Target, a DUF4367 domain-containing protein from Alicyclobacillaceae: MQMPKEWHEAEVPEGGKLLRKESYEYQTDKGDFDIEVFENMKGEFYAIAVPRDDERLVIYGSNVTTSRALALSVVMEKIERE

Starting nanobody (VHH), numbered sequentially along the chain: DVQLVESGGGLVQAGGSLGLSCAASGTISSLNAMGWYRQAPGKQREMVATSSSLGITDYADSAKGRFTISRDNAKNTVYLQMNSLKPEDTAVYYCNYQEVDDAGDFAAYWGQGTQVTVSS

Predicted structure:
């Protein structure tokens, strides 16, 4: 078995999925949010933002994109519109 | 629909510099990302640098410290300054535009590509 050079080149057992996740704190005057961006091995991204310490339990999601910057921008824009 | 006009590219010696430009026209969403991907012979297309309409940028590890993406939102134009070029930067560079429209639908558009060749 050859070691992968990049994470998206890793061999994944049949039926499995490998995702890379990056986490961000988004601090605003209206409140703080935890944002997670998921990347699959095809280079597609999806972001989820949740309020930190907010009893409303509102969850914001991006669409699947091929740009991490766009996925982040989508959830940040949804937060600003609320 | 979105149309992309790329300019720049060409042949340069190792250690040299090139600038790329890409202008988007048509129906442009206020929430979009633009940037460049590249593809060398026998390799998969890879992200080089992107910039969202909100100013969030991404760089591939191979580009950090050498390439700078910048953006003019008024002109819907993105620029890539490539410095300290190496032969391994030789590839076709493709402009990419992605957006999420008001209905939440994703769309992506690609330029025709411009050749960048770095000789040793």
């Amino acid at each position: 078995m050859q070691m992968p050079k990049e994470w998206h080149e890793a061999e994944v057992p049949e039926g499995g999925k490998l995702l890379r996740k990056e986490s961000y704190e988004y601090q605003t005057d209206k409140g703080d949010f935890d944002i997670e961006v998921f990347e699959n091995m095809k280079g597609e991204f999806y972001a989820i933002a949740v309020p930190r310490d907010d009893e409303r339990l509102v969850i914001y999601g991006s669409n699947v994109t091929t740009s991490r910057a766009l996925a982040l921008s989508v959830v940040m824009e949804k937060i600003e519109r609320e | 629909d979105v149309q992309l006009v790329e300019s720049g590219g060409g042949l340069v010696q190792a250690g040299g510099s090139l600038g790329l430009s890409c202008a988007a026209s048509g129906t442009i969403s206020s929430l979009n990302a633009m940037g460049w991907y590249r593809q060398a012979p026998g390799k998969q297309r890879e992200m080089v640098a992107t910039s969202s309409s909100l100013g969030i940028t991404d760089y591939a590890d191979s580009a950090k410290g050498r390439f700078t993406i910048s953006r003019d939102n008024a002109k819907n134009t993105v620029y890539l300054q490539m410095n300290s070029l190496k032969p391994e930067d030789t590839a076709v560079y493709y402009c990419n535009y992605q957006e999420v429209d008001d209905a939440g639908d994703f769309a992506a558009y690609w330029g025709q590509g411009t050749q960048v060749t770095v000789s040793s």

All structures and outcomes here were computed, and no affinity was measured.

## Variant 1: Asp58Glu

In the binder's CDR2, Asp58 lay against target Arg68, formed a salt bridge with it and hydrogen-bonded to the Ala69 backbone. With Asp58Glu, predicted affinity was essentially unchanged, and the starting design remained the baseline. The longer acid lost the backbone bond but kept the packing and salt bridge, which probably mattered more.

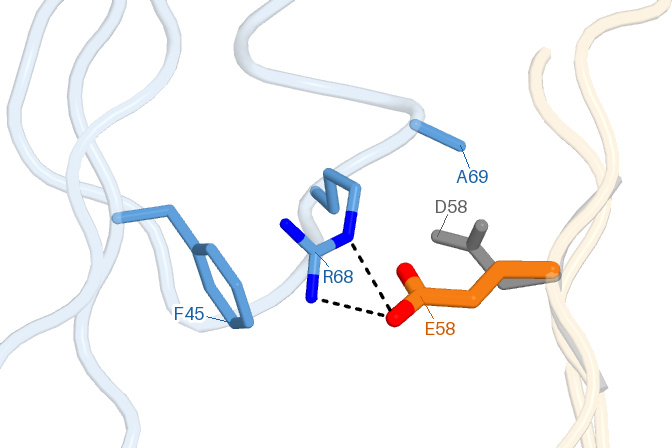
Asp58Glu near target Phe45, Arg68 and Ala69, with the old side chain gray, the new one orange and target residues blue. Each close-up shows one of several predicted models, with close polar atoms joined by dashes; the description keeps to bonds found in a majority of the models.

## Variant 2: Gln98Glu

Gln98Glu charged a CDR3 residue that had touched target Thr66 and Ser67, hydrogen-bonding to both backbones and the Thr66 side chain. Computed binding went down, and no reliable pose emerged. The mutation removed a hydrogen-bond donor and put a second acid beside the binder's Glu99, either of which could have been costly.

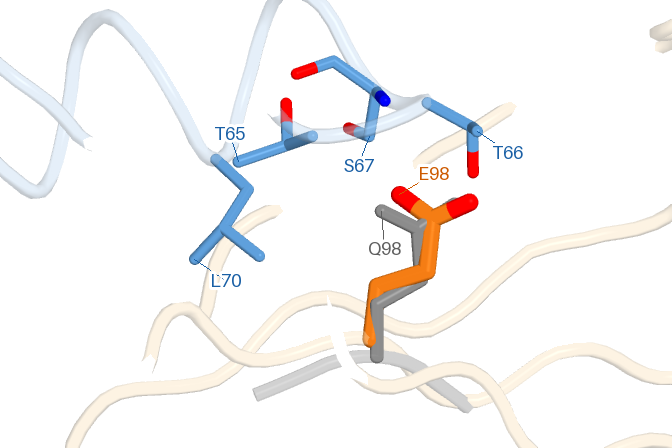
Gln98Glu laid onto the earlier pose, with target Thr65, Thr66, Ser67 and Leu70.

## Variant 3: Leu31His

Leu31 in CDR1 rested on Ser73, Val74 and Glu77 of a target helix. Leu31His was less likely to bind, by the model, which could not place it with confidence. A flat, polar ring may have covered the surface around Val74 less well than leucine.

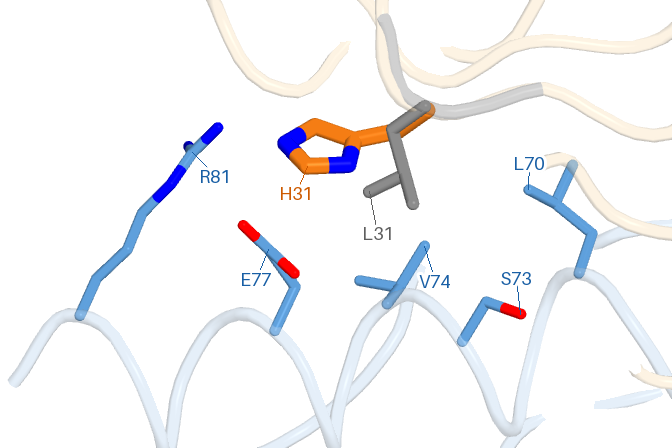
Leu31His beside target Leu70, Ser73, Val74, Glu77 and Arg81.

## Variant 4: Asp58Tyr

Asp58Tyr put an aromatic ring in place of the acid paired with target Arg68. The variant was expected to be a weaker binder, and its pose was uncertain. Since glutamate had been tolerated, the lost charge was a likely cause, though the added bulk could also have hurt.

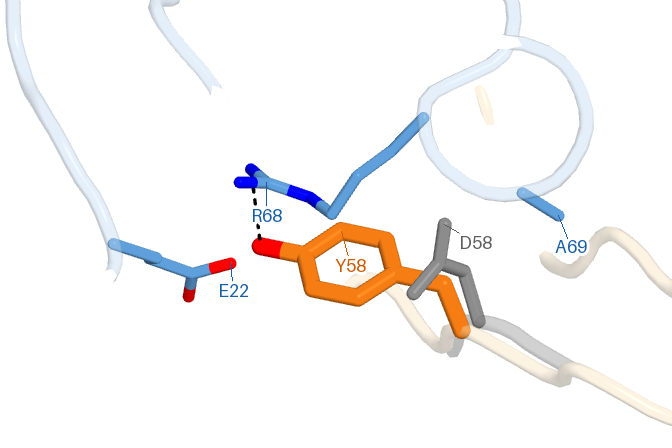
Asp58Tyr with target Glu22, Arg68 and Ala69.

## Variant 5: Gln98Leu

Gln98Leu removed the amide from the residue that hydrogen-bonded to target Thr66 and Ser67. Computed binding held about level, and the mutation was not kept. Leu98 touched only Ser67, and the binder's Val100 lost its contacts. New ones may have compensated: binder Leu31 reached target Leu70, while binder Asp105 and Phe106 engaged target Asn63.

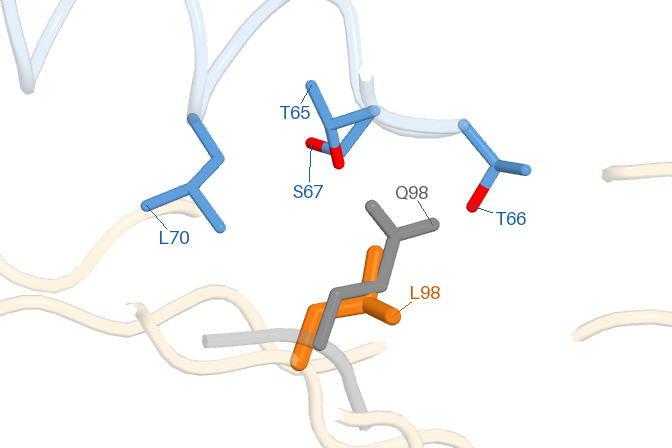
Gln98Leu with target Thr65, Thr66, Ser67 and Leu70.

## Variant 6: Val100Ala

Val100 in CDR3 sat against target Asn63, Leu70 and Val74. Shortening it with Val100Ala made little difference to predicted affinity, so the baseline stood. Alanine only grazed Leu70 and Val74. Binder Gln98 traded its bond to the target's Ser67 backbone for one to Thr65, and binder Phe106 met target Val64, suggesting that the loop could adjust around a smaller residue.

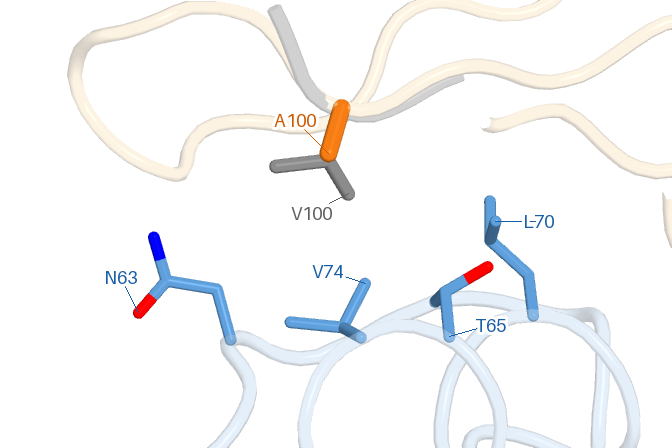
Val100Ala with target Asn63, Thr65, Leu70 and Val74.

## Variant 7: Ile56Leu

Ile56 in CDR2 covered a hydrophobic patch formed by target Ala69, Leu72 and Met76. Ile56Leu was about as likely to bind as the baseline, by the model, and was set aside. Leucine kept Ala69 and Leu72 but missed Met76, and binder Val100 slipped off target Leu70. New hydrogen bonds from binder Tyr37 and Thr50 to target Thr66 and Ser67, respectively, perhaps balanced these losses.

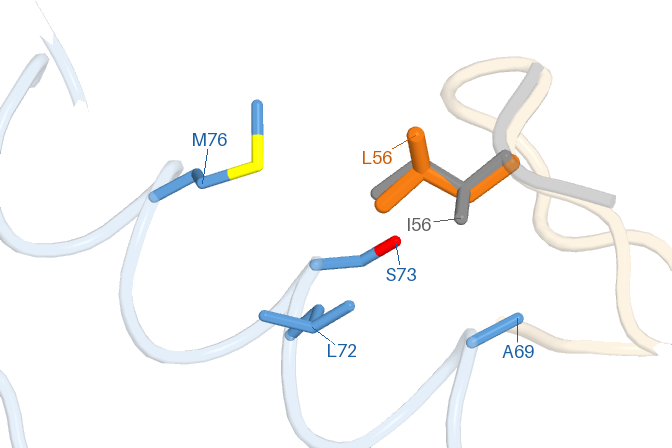
Ile56Leu with target Ala69, Leu72, Ser73 and Met76.

## Variant 8: Leu54Ser

Leu54Ser shrank a CDR2 side chain that had leaned on target Ser73. Predicted affinity decreased, with no dependable pose. Leucine may have been shielding the helix surface and the nearby hydrogen bond between binder Ser52 and target Ser73, which a small polar residue would do poorly.

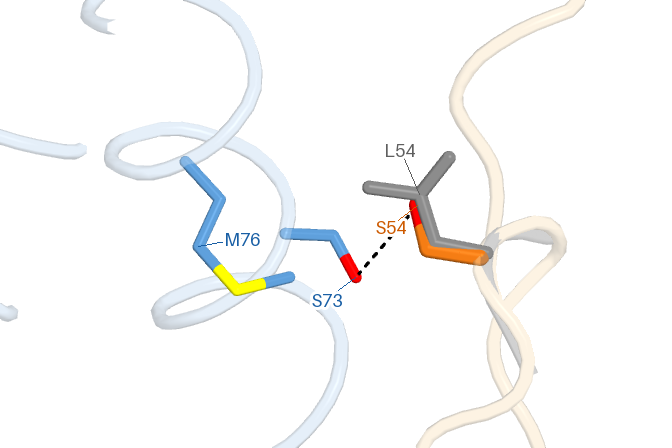
Leu54Ser with target Ser73 and Met76.

## Variant 9: Asp58Glu + Phe106Tyr

This variant lengthened the acid facing target Arg68 and added a hydroxyl to Phe106 in CDR3, which had packed against target Thr65 and Leu70. Computed binding went up, and both mutations entered the baseline.

Glu58 kept the salt bridge, and Tyr106 extended the ring's contacts to target Asn63. Binder Gln98 lost its bond to the target's Ser67 backbone, and binder Val100 left target Leu70. Because Asp58Glu alone had been neutral, the gain probably came from tyrosine, whose polar tip suited this polar loop.

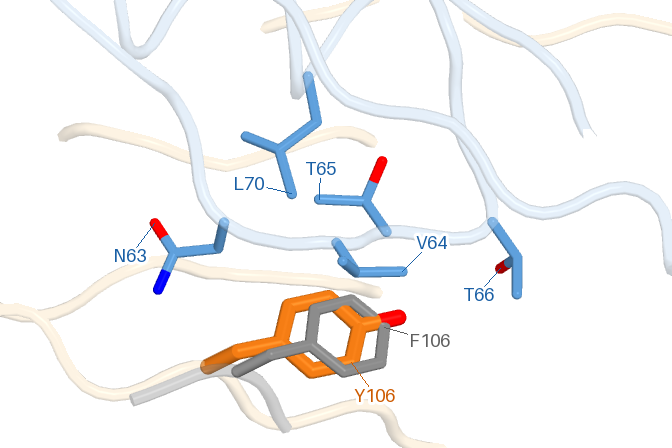
Phe106Tyr with target Asn63, Val64, Thr65, Thr66 and Leu70.

## Variant 10: Leu31Glu + Ile56Trp

Both mutations faced the target helix, where binder Leu31 touched Ser73, Val74 and Glu77, and binder Ile56 now touched Ala69 and Leu72. Predicted affinity decreased sharply, and the model found no convincing pose. Glu31 could have been repelled by target Glu77, and tryptophan could have been too large, but their effects were not separated.

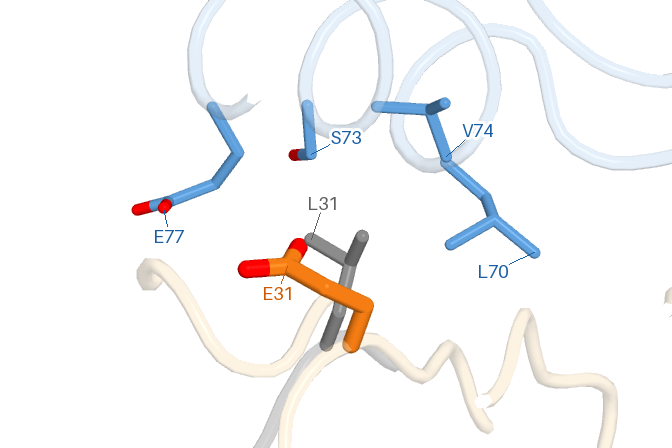
Leu31Glu with target Leu70, Ser73, Val74 and Glu77.

## Variant 11: Gln98Glu

Gln98Glu was applied to the baseline carrying Glu58 and Tyr106, in which Gln98 touched target Thr66 and bonded to its backbone and side chain. The result was expected to be a weaker binder. The nanobody docked differently, with Glu98 against target Val64 and bonded to its backbone. The adjacent acids at binder positions 98 and 99 may have disfavored the original arrangement.

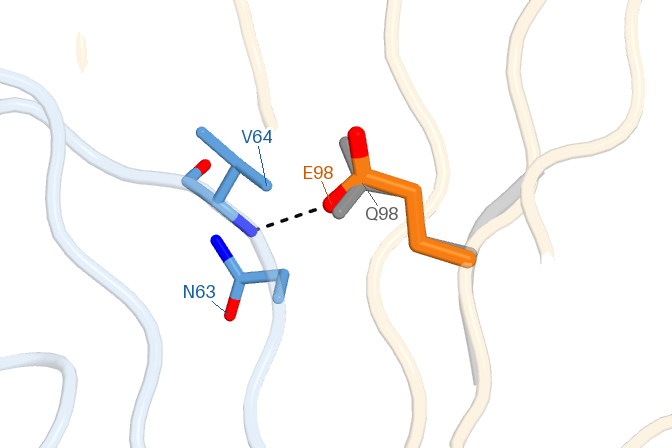
Gln98Glu with target Asn63 and Val64, the old binder laid onto the new pose.

## Variant 12: Glu99Gln

Glu99Gln neutralized a CDR3 residue that only brushed target Leu70. By the model, the variant was more likely to bind, and it became the baseline. Gln99 made equally little contact, but binder Tyr106 gained a hydrogen bond to the target's Thr66 backbone. The benefit therefore seemed indirect, perhaps from the loop settling better without the charge.

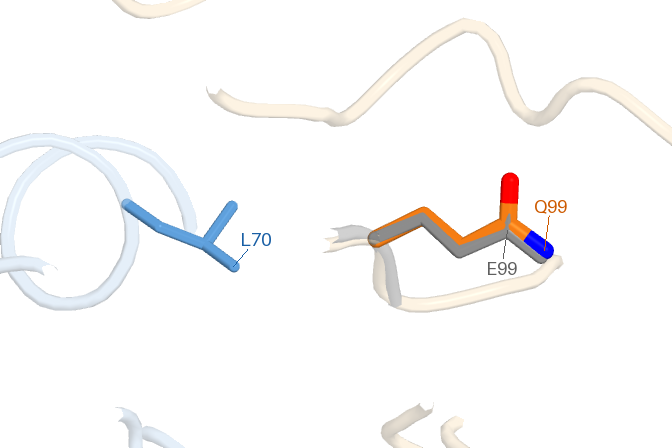
Glu99Gln beside target Leu70.

## Variant 13: Tyr106Thr

The binder's Tyr106 spanned target Asn63, Thr65 and Leu70 and bonded to the Thr66 backbone. With Tyr106Thr, computed binding went down steeply and the pose became unreliable. Threonine retained a hydroxyl but was probably too short to reach that backbone or cover the same surface.

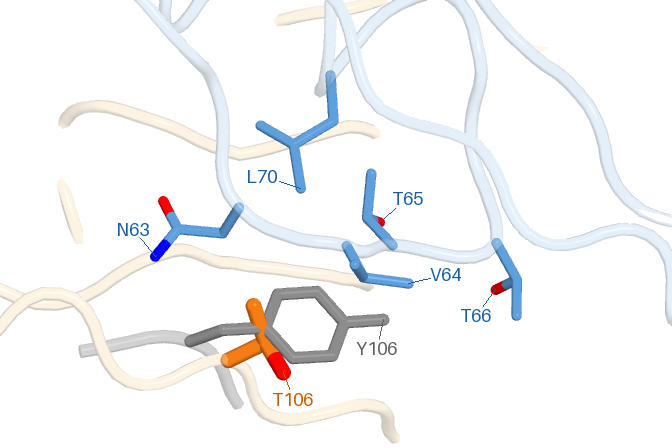
Tyr106Thr with target Asn63, Val64, Thr65, Thr66 and Leu70.

## Variant 14: Leu31Gln + Tyr106Leu

These mutations replaced the binder's leucine on target Ser73, Val74 and Glu77 and its tyrosine on the Asn63 to Thr66 loop and Leu70. The pair was far less likely to bind, by the model, and yielded no trustworthy pose. Added polarity at 31 and loss of the ring at 106 both matched earlier setbacks, so either could have been responsible.

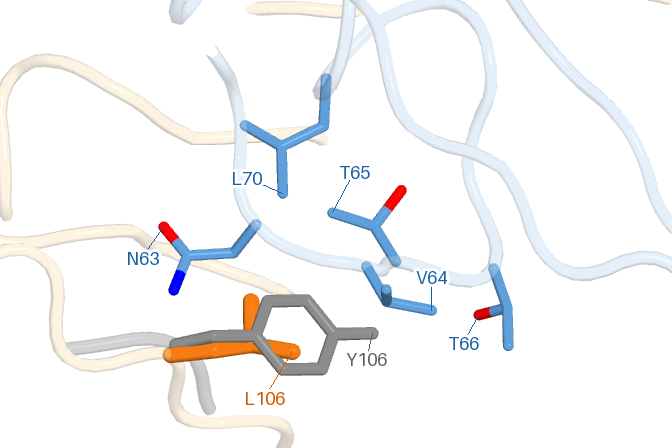
Tyr106Leu from the double mutant, with target Asn63, Val64, Thr65, Thr66 and Leu70.

## Variant 15: Gln98Asp + Tyr106Leu

Binder Gln98 and Tyr106 both hydrogen-bonded to target Thr66, and the tyrosine also lay on Asn63, Thr65 and Leu70. Replacing them together gave what was expected to be a much weaker binder, with no settled pose. Leucine could not make the tyrosine's bond, and aspartate may have been too short, but neither was tested alone.

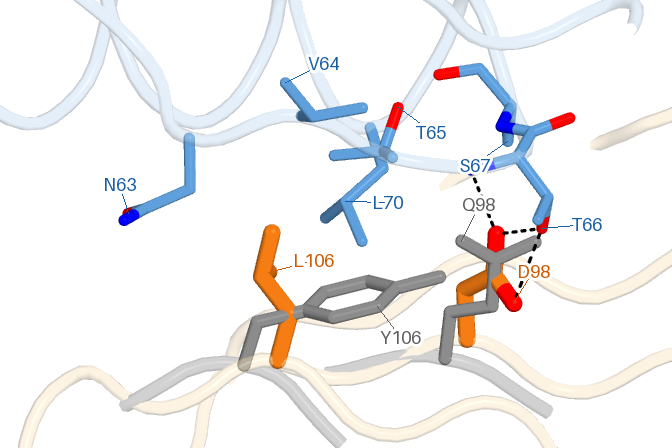
Gln98Asp + Tyr106Leu with target Asn63, Val64, Thr65, Thr66, Ser67 and Leu70.

## Variant 16: Val100Leu

Val100Leu enlarged the CDR3 residue lying by target Asn63, Leu70 and Val74. Predicted affinity decreased greatly, and the binder could not be placed reliably. Given that alanine had been tolerated in the starting design, the site probably lacked room for a longer side chain.

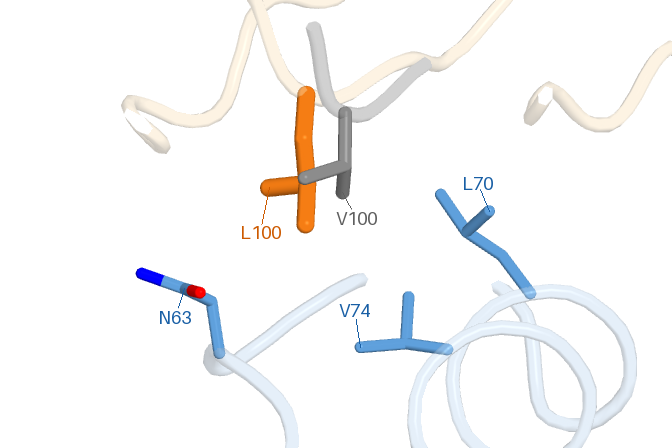
Val100Leu with target Asn63, Leu70 and Val74.

## Variant 17: Gln98Glu

Gln98Glu was made in the baseline carrying Gln99, where Gln98 still touched and hydrogen-bonded to target Thr66. Computed binding went up by a wide margin, and the mutation was kept.

Glu98 bonded to the backbones and side chains of target Thr66 and Ser67 and packed against Thr66 and Leu70. Binder Leu31, Tyr37 and Thr50 gained packing on target Leu70, Thr66 and Ser67, respectively. A carboxylate suits the backbone NH groups and hydroxyls of such a loop. This design differed from variant 11 only at position 99, suggesting that Glu98 could use the site once the neighboring negative charge was gone.

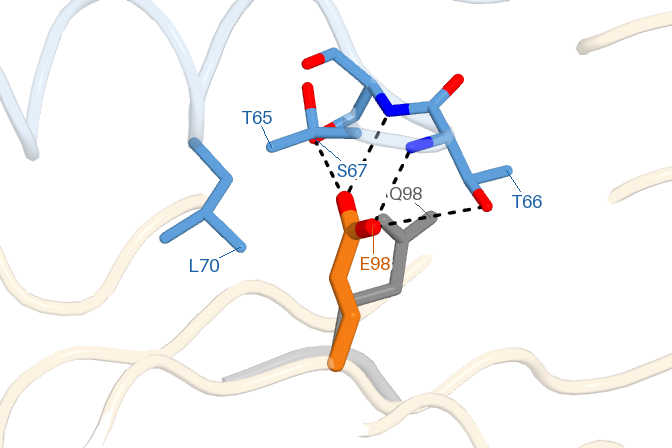
Gln98Glu with target Thr65, Thr66, Ser67 and Leu70.

## Final design

Variant 17 was the best overall, carrying Asp58Glu + Gln98Glu + Glu99Gln + Phe106Tyr. It was expected to be a much stronger binder than the start, although the model was only moderately confident in its interface.

Final sequence: DVQLVESGGGLVQAGGSLGLSCAASGTISSLNAMGWYRQAPGKQREMVATSSSLGITEYADSAKGRFTISRDNAKNTVYLQMNSLKPEDTAVYYCNYEQVDDAGDYAAYWGQGTQVTVSS

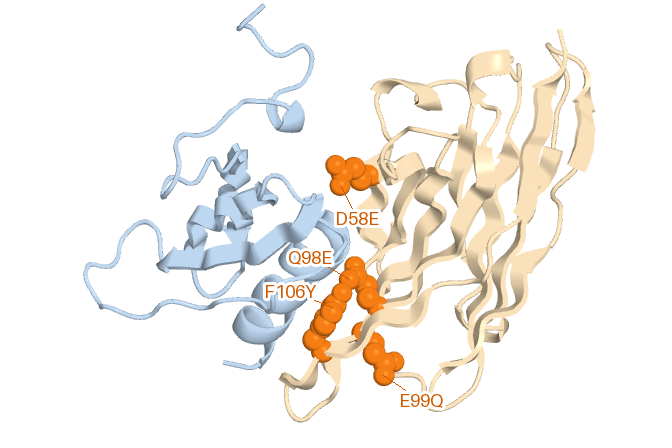
The final complex, with the target pale blue, the binder pale orange and mutated side chains as orange spheres.

## What the predictions favored

At the target's Asn63 to Ser67 loop, the predictions favored hydrogen-bond partners backed by packing. Binder Glu98 served Thr66 and Ser67, but helped only with neutral Gln99 beside it. Position 106 did best with tyrosine, which covered Asn63, Thr65 and Leu70 and bonded to Thr66. Binder Tyr37, Thr50, Gly104 and Trp110 also met this loop but were never varied.

Along the target helix, the model preferred aliphatic side chains of modest size: leucine at binder positions 31 and 54, isoleucine or leucine at 56, and valine or alanine at 100. Target Arg68 called for an acid at binder position 58, either aspartate or glutamate.

The predictions argued against acids at both 98 and 99, losing the ring at 106, polar residues at 31 or 54, tyrosine at 58 and anything larger than valine at 100. Trp56 and Asp98 appeared only in unfavorable double mutants, so their own effects remained uncertain.